# Mutating a minibinder against a Georgenia BadF-type ATPase

The target is a BadF-type ATPase from Georgenia.

Target sequence: MSTVLAVDLGGSGSRARLTGPGGAREASGERLRVSPSGLVAAPLVTALVERLGVRVGDVDAVCVGSSGILTLSDGPQVVLDAVRSVLGNVRTVVASDAVTSAVGALGGRPGAVVLTGTGSTALGTDLADCWRKVDGWGHVLGDAGSGSWIGMRALQTALEQHDGRRADAAALLAATVARLGAPESWPRQIYTREDRAGVLASVVPDVAGLSEDGDGVSREVLRLAGRELARSLGAALRPPVPPLASWTGGVFGAAVVLETMREELTRLRPDVVLDPPRGTSLDGAELLARRALTGDLQPAEPLLTVRRSDDGSSAPGFPD

Starting binder: MDDSDSDGSRLWNEMLERLKRRLRDDPNLDPEQRERIKRRIERMEDPDGELTEEEVFQIMDFVF

The two are predicted to dock like this:
């Protein structure tokens, strides 16, 4: 049985899992940071490897899933260099956290996943040549059905109530006033703050709570989100992606969103099996590391970068 | 070597220049925002300065 190392580098922390003949061990570490030269991956990988007691030569393949890969165009190479400096010329996969999250949710099966948090994207794959990204254009241009999208719709609806353009959103207005203060302050909080998308997403629990309490307006905002997520997932599911789908992300904690997405996806694609997520991004990284060992994994840059152990590219992370 | 201009370095420098421009030119920043932006600029100008990923996305959202 081969020994693989799965690594997850994220904004909230880092994790690693070593899995081999003797079982599995895990370690946790600090959050991913960014410097002028890009993602600061090497100290995190070093710390996780040390905590796991892993040395050069102990591991047959590594997969590092990382946030920031798609935003920083040198992100995959920075991570590859970090792994080389710590573990040498081991077979390495570097993947966007969207990829590892999707592969984990799918349990290593080909299909599509919609991933929602503050933002939203869907990813479809045949686990070969197709890695199809849908949406993920940010809270201004896209991220339909995400936390920031829901928040924007909720605040717009509350302002309609405040202005007298509707009369059925008093509960939503009251809840959003309780969270953000008087409506007159909202433009400043949204347009001038460094964390605009986060402020928008911060009201999602209020919308969800009101929906659970029977507020029809709040429920409709969540239903609209579910329909948008179904459209994104449906677009990811086009051939050659087989008709298997899953989901992940905190927005689905609002049951109405998941229920509505299921209904709409069934309408759009009655052939699709929608299956609960089977694993985490760390599980996805492990699955990709094992797939790299069989030689079946093809690169799909910048989403998925593969470095074979026989690559021959220089690795100046070793002193001569 | 050290000759590669990464797109990370370009993004970092672009964010820094836009923050400086915003601090100089935006009349709507209140004093607390101005001080936060000043501290962030100082950290980004530090050769060893680092940001969290959340901070990078917040800056990108603010200046682009």
């Amino acid at each position: 049985m081969s020994t693989v190392l799965a690594v997850d580098l994220g904004g909230s922390g880092s994790r690693a899992r070593l899995t081999g003949p003797g079982g599995a061990r895990e370690a946790s570490g600090e959050r991913l940071r960014v410097s002028p030269s890009g993602l600061v991956a090497a100290p995190l990988v070093t710390a996780l490897v040390e905590r796991l007691g892993v040395r050069v030569g102990d591991v047959d393949a590594v997969c590092v899933g990382s946030s920031g890969i798609l935003t920083l165009s040198d992100g995959p190479q920075v991570v590859l260099d970090a792994v080389r400096s710590v573990l040498g010329n081991v077979r390495t996969v570097v993947a966007s956290d969207a990829v590892t999250s999707a592969v984990g949710a799918l349990g290593g099966r080909p299909g599509a996943v919609v991933l929602t948090g503050t933002g939203s994207t869907a990813l479809g794959t045949d686990l070969a040549d197709c890695w199809r990204k849908v949406d993920g254009w940010g809270h201004v241009l896209g991220d339909a059905g995400s936390g920031s999208w829901i928040g924007m719709r909720a605040l717009q609806t509350a302002l309609e109530q405040h202005d007298g353009r509707r009369a059925d959103a008093a509960a939503l207005l009251a809840a959003t006033v309780a969270r953000l203060g008087a409506p007159e302050s909202w433009p400043r909080q949204i347009y001038t703050r460094e964390d605009r998308a986060g402020v928008l997403a911060s009201v999602v629990p209020d919308v969800a709570g009101l929906s659970e309490d029977g507020d029809g307006v709040s429920r409709e905002v969540l239903r609209l989100a579910g329909r948008e997520l179904a459209r994104s997932l449906g677009a990811a599911l086009r051939p050659p992606v087989p008709p298997l789908a899953s989901w992940t992300g905190g927005v689905f904690g609002a049951a109405v969103v998941l229920e509505t997405m299921r209904e709409e996806l069934t309408r759009l694609r009655p052939d699709v099996v929608l299956d609960p997520p089977r694993g985490t991004s760390l599980d996805g990284a492990e699955l990709l590391a094992r797939r790299a060992l069989t030689g079946d994994l093809q690169p799909a840059e910048p989403l998925l970068t593969v470095r074979r152990s026989d690559d021959g590219s220089s690795a100046p992370g070793f002193p001569d | 070597m050290d000759d590669s201009d990464s797109d990370g370095s370009r993004l970092w420098n672009e964010m820094l220049e836009r923050l400086k421009r915003r601090l100089r030119d935006d009349p709507n920043l209140d004093p607390e925002q101005r001080e936060r932006i000043k501290r962030r600029i100082e950290r980004m100008e530090d050769p060893d300065g680092e940001l969290t990923e959340e901070e990078v996305f917040q800056i990108m959202d603010f200046v682009f």

All structures and binding effects here are computed, and would need experiments to confirm them.

## Trial 1: G49A + E53V

Binder G49 grazes target V34, S35 and P36, while E53, in helix 3, hydrogen-bonds to target S67 and G68. The pair boosts predicted binding, and this design becomes the incumbent, the best so far. A49 changes little, but V53 rests against target L32 and S67. This spot may prefer a compact nonpolar group to a charge.

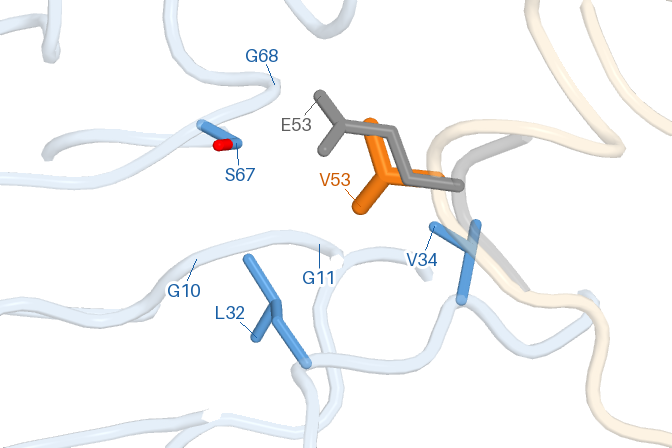
E53V near target L32, S67 and G68, with the old side chain gray, the new one orange and target residues blue. Each close-up shows one of several predicted models, with close polar atoms joined by dashes; the discussion ignores those that don't recur across predictions.

## Trial 2: S9G + D26E

Binder S9, in helix 1, hydrogen-bonds to target P36; loop residue D26 has no steady contact. Predicted affinity is roughly maintained, and the incumbent stays. G9 keeps the backbone bond to P36 and E26 remains uninvolved, so the serine hydroxyl seems dispensable.

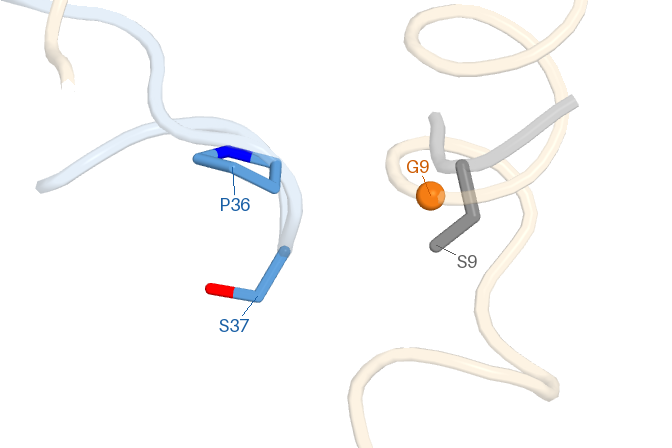
S9G beside target P36 and S37.

## Trial 3: L51I + V53S

Binder loop residue L51 shares a backbone hydrogen bond with target V34, and V53 touches target L32 and S67. The modelled grip loosens sharply, and both mutations are dropped. No reliable pose emerges. Serine gives up nonpolar surface and isoleucine may strain the loop, but either could be responsible.

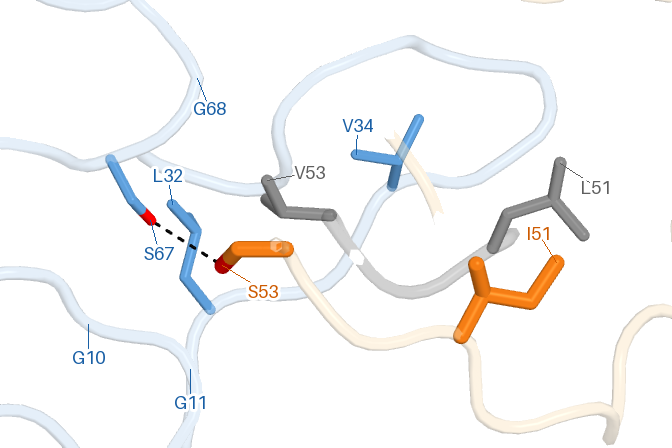
V53S and L51I near target L32, V34 and S67.

## Trial 4: L11N + E50D

Binder L11, in helix 1, leans on target L72, and loop residue E50 on target R33. Predicted binding is weaker, so the incumbent stays. N11 still meets L72, while D50 adds contact with target S35 and a salt bridge to R33. Putting a polar amide against leucine may cost more than that bridge returns.

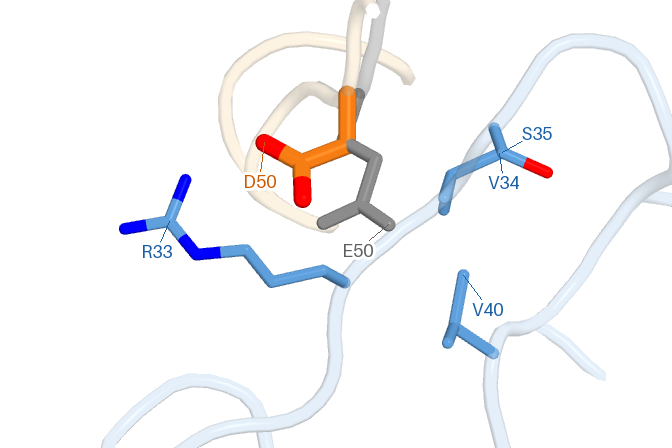
E50D beside target R33 and S35.

## Trial 5: S6Y + L11Y + F57Q + F62K

Binder S6 brushes target S37 and D74, and L11 touches target L72. In helix 3, F57 lies against target T71 and F62 against target T192, R193 and E194. Swapped into the incumbent, the set impairs predicted binding and is discarded. Y6 meets D74, and Y11 and Q57 hydrogen-bond to T71, but K62 finds no steady partner. Losing that aromatic contact is one plausible cause.

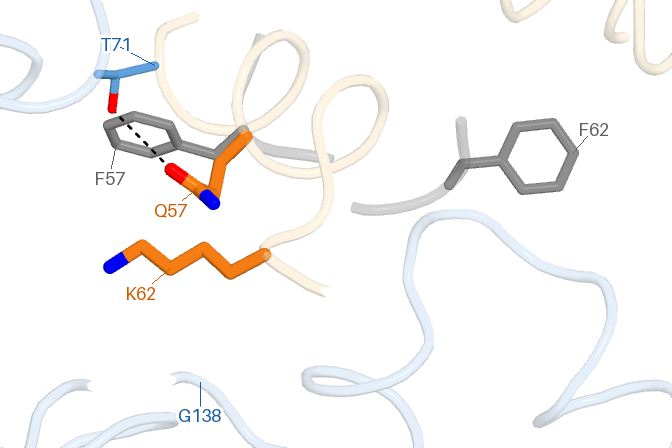
F62K and F57Q with target T71 and G138, the old binder laid onto the new pose.

## Trial 6: S6R + G8R + L29D + V53Y

Binder S6, G8 and L29 touch the target only lightly, with G8 near its P36, L72 and D74. V53 contacts target L32 and S67. Computed affinity decreases, and the incumbent stands. R6 and D29 make no lasting contact, while R8 meets P36. Y53 reaches target G68 and T71 but leaves L32, and binder F57 loses T71, suggesting the ring is too large here.

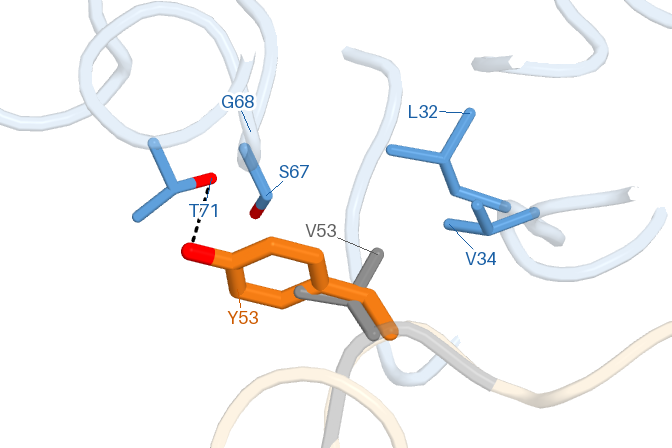
V53Y among target L32, S67, G68 and T71.

## Trial 7: R22N + F62Y

Binder R22, in helix 1, hydrogen-bonds to the backbone of target Y191, and F62 covers target T192 to E194. The modelled grip stays much as it was, and neither mutation is kept. N22 loses its bond, while Y62 retains T192 and E194. Either aromatic ring appears to serve.

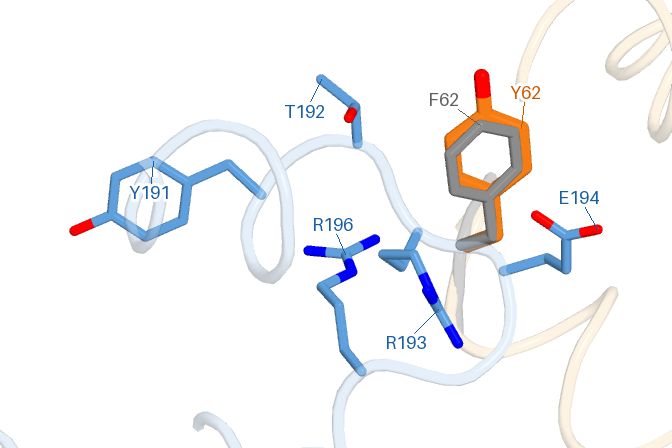
F62Y beside target T192, R193 and E194.

## Trial 8: E50L + T52D

In the loop before helix 3, binder E50 touches target R33 and T52 touches target R31. Predicted binding is stronger, giving a new incumbent. L50 lies along target R33 and S35, and D52 forms salt bridges to both arginines. They probably divide the work, with leucine covering arginine's nonpolar stem and aspartate meeting the charged tips.

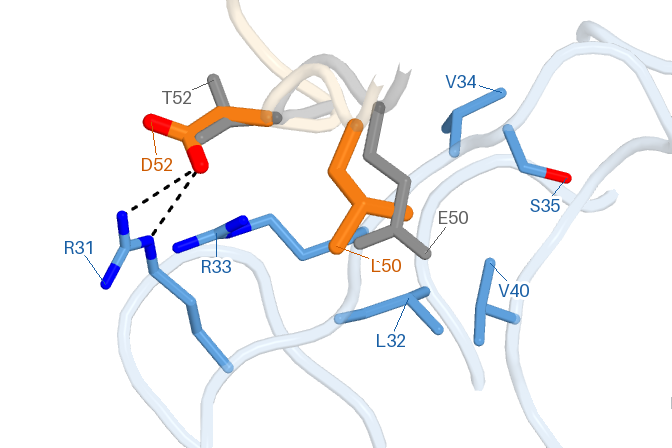
E50L and T52D with target R31, R33 and S35.

## Trial 9: L50F + F62M

Binder L50 contacts target R33 and S35; F62 spans target T192 to E194. The change severely impairs predicted binding and is set aside. F50 also reaches target V40, but M62 keeps only E194, and binder D61 loses its salt bridge to target R196. The missing ring at 62 may matter, as may the added bulk at 50.

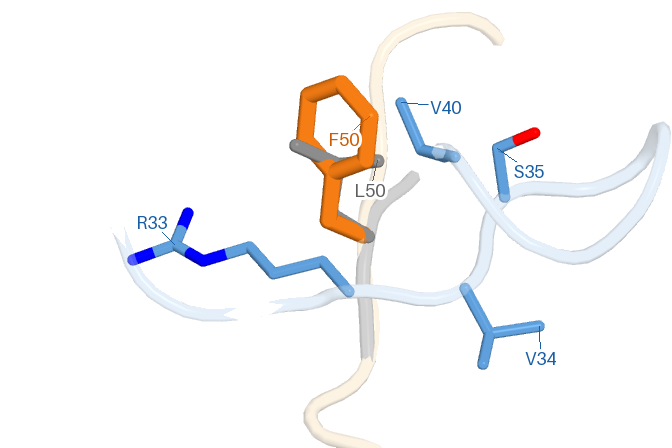
L50F near target R33, S35 and V40.

## Trial 10: A49N + L51I

Binder A49 skims target V34 to P36, and L51 holds the backbone bond to V34. Expected affinity falls steeply, leaving the incumbent in place. That bond survives and neighboring residues even gain contacts, so the contacts do not explain the drop. L51I also featured in trial 3, which casts suspicion on its branching close to the backbone, though it is never tested alone.

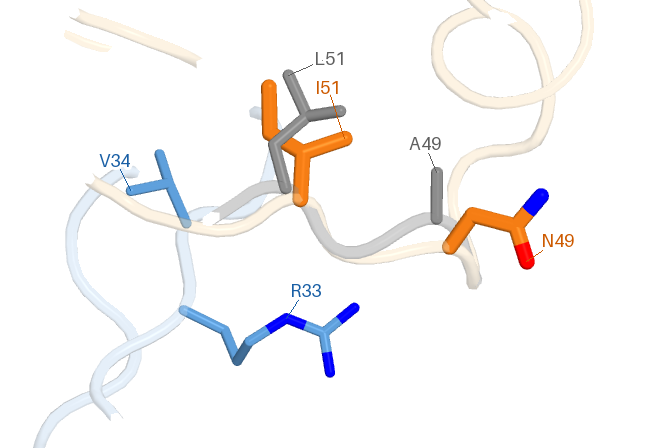
L51I and A49N near target R33 and V34.

## Trial 11: D7P + D61N

Binder D7, in helix 1, hydrogen-bonds to target S73 and touches D74. D61, in helix 3, forms a salt bridge with target R196. The computed grip is about unchanged, and the incumbent stays. P7 retains only D74, and N61 loses steady contact. Fresh bonds from binder G8 to target D74 and binder E32 to target R188 may compensate.

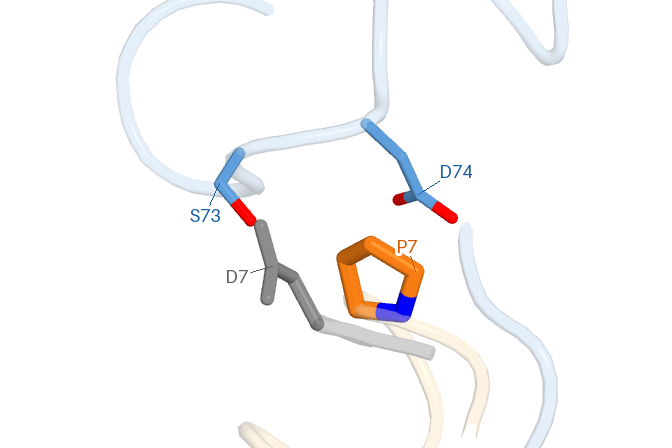
D7P beside target S73 and D74.

## Trial 12: D30S + L51A

Binder loop residue D30 makes a salt bridge with target R188, while L51 bonds to target V34. Predicted binding is weaker, and the pair is dropped. S30 no longer engages the target, though A51 preserves the backbone bond. The cost could lie in leaving R188 or in removing a leucine that supports the loop.

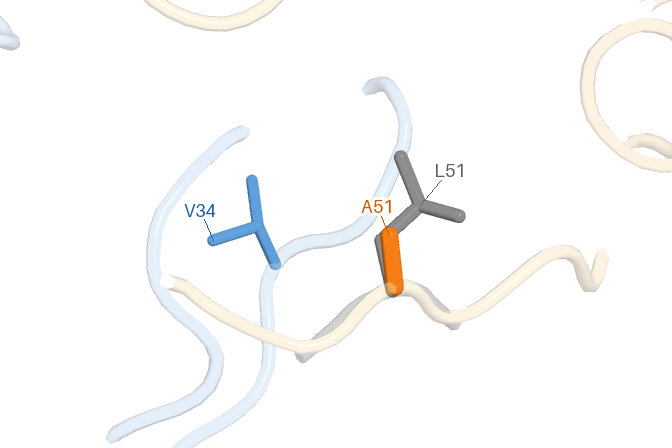
L51A beside target V34.

## Trial 13: D7L + G8L

Binder D7 hydrogen-bonds to target S73, and G8 sits lightly against target P36, G38, L72 and D74. The two leucines reduce predicted binding and are not kept. L7 loses the hydrogen bond. L8 presses against target S37, G38, L72 and D74, while binder L11 loses L72, hinting that bulk at 8 displaces the helix.

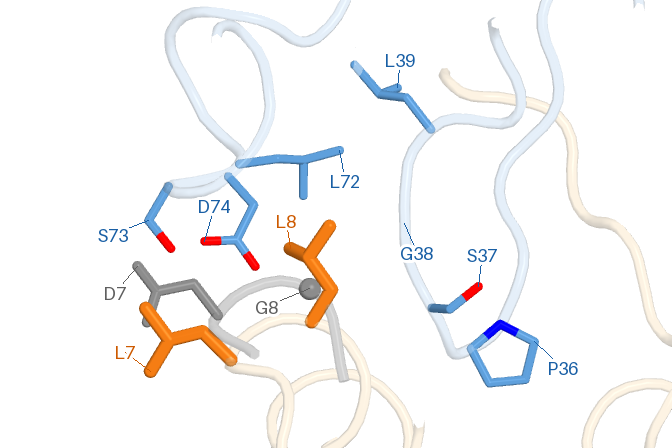
G8L and D7L among target S37, G38, L72, S73 and D74.

## Trial 14: R22F + D30E

Binder R22 now only grazes target Y191, and D30 pairs with target R188. Modelled affinity holds about level, so the incumbent remains. F22 has no steady partner, and E30 preserves the salt bridge. Flexible R188 can apparently accommodate either acid.

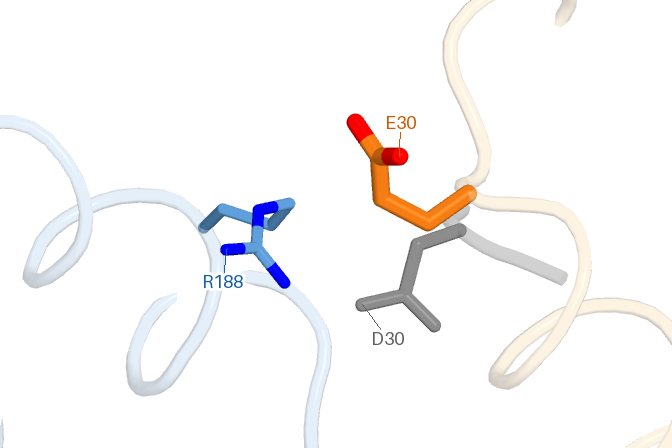
D30E beside target R188.

## Trial 15: R22K + V53I + F57R + Q58G

Binder R22 skims target Y191. In helix 3, V53 touches target L32, F57 touches T71, and Q58 touches E194 and D195. The predicted grip tightens, and all four mutations enter the incumbent. I53 contacts target L32, V34 and G68, and R57 hydrogen-bonds to T71; K22 and G58 make little or no contact. Isoleucine's extra carbon plausibly fills the site better, although no mutation is isolated.

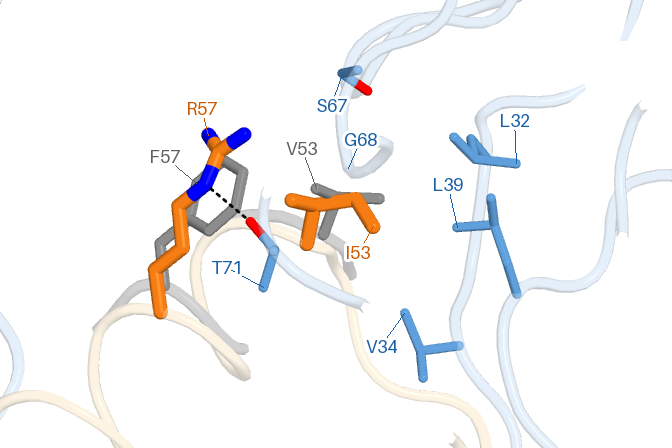
V53I and F57R near target L32, V34, G68 and T71.

## Trial 16: D7P + S9A + L19K + D25N

In helix 1, binder D7 hydrogen-bonds to target S73 and S9 to target P36, while L19 and D25 have no steady target contact. Predicted binding is far weaker, and the incumbent stays. The model cannot place this binder with confidence. Since D7P was tolerated earlier, one possibility is that a charge at 19 disrupts the binder's own core.

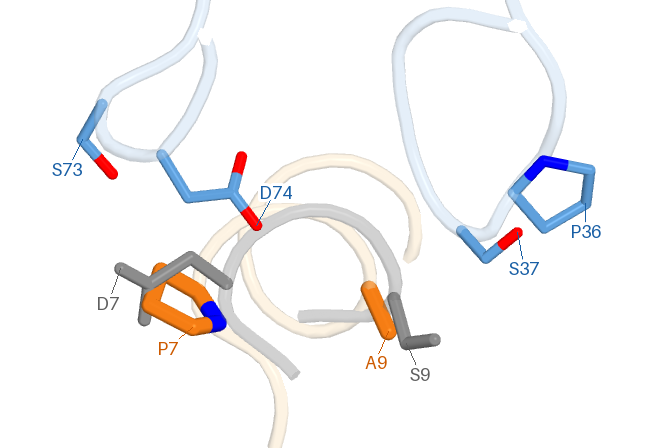
D7P and S9A near target P36, S37, S73 and D74.

## Trial 17: S9A + D30Y

Binder S9 hydrogen-bonds to the backbone of target P36, and D30 forms its salt bridge with target R188. Swapped into the incumbent, the pair boosts predicted binding and is kept. A9 merely brushes P36 and S37, while Y30 lies against target R188 and T192. A broad ring against arginine may offer more than an exposed salt bridge, though A9 could also help by stabilizing its helix.

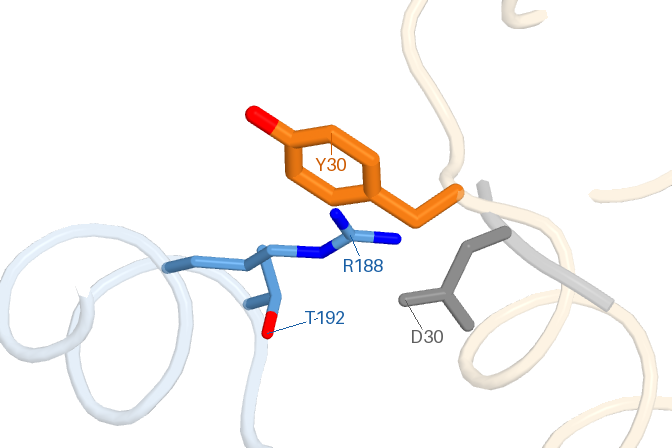
D30Y beside target R188 and T192.

## The resulting design

The best design overall comes from trial 17. It has a confidently modelled interface and is predicted to bind far better than the start, carrying S9A + R22K + D30Y + G49A + E50L + T52D + E53I + F57R + Q58G.

Final binder: MDDSDSDGARLWNEMLERLKRKLRDDPNLYPEQRERIKRRIERMEDPDALLDIEEVRGIMDFVF

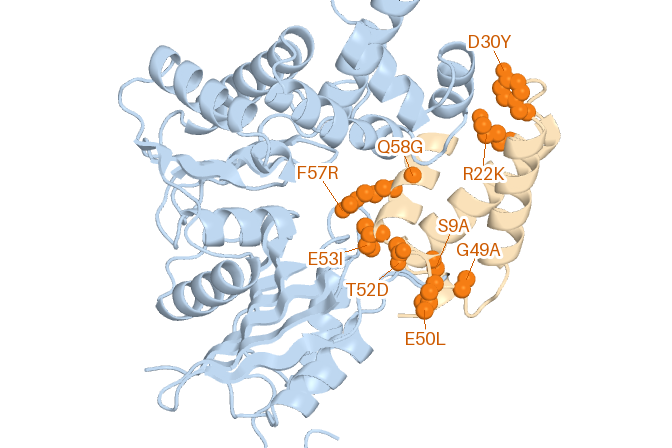
The final complex, with the target pale blue, the binder pale orange and side chains that differ from the start as orange spheres.

## What this target wants

Every trial combines mutations, so preferences at single positions are inferences. Along target R31 to P36, the predictions favor leucine at binder 50, an acid at 52 and valine or isoleucine at 53. They also favor keeping binder L51, whose backbone bonds to target V34. Binder W12 and V56, never varied, supply further packing against V34.

Around target T71 to D74, the favored binder has glycine at 8, leucine at 11 and arginine at 57. Across target R188 to E194, it has aromatic rings: tyrosine at 30, where an acid also serves, and phenylalanine or tyrosine at 62.

The predictions argue against bulk at binder 8, serine or tyrosine at 53, replacing L51 and giving up the ring at 62. Additional contacts alone are a poor guide, since several designs gain them while losing predicted affinity.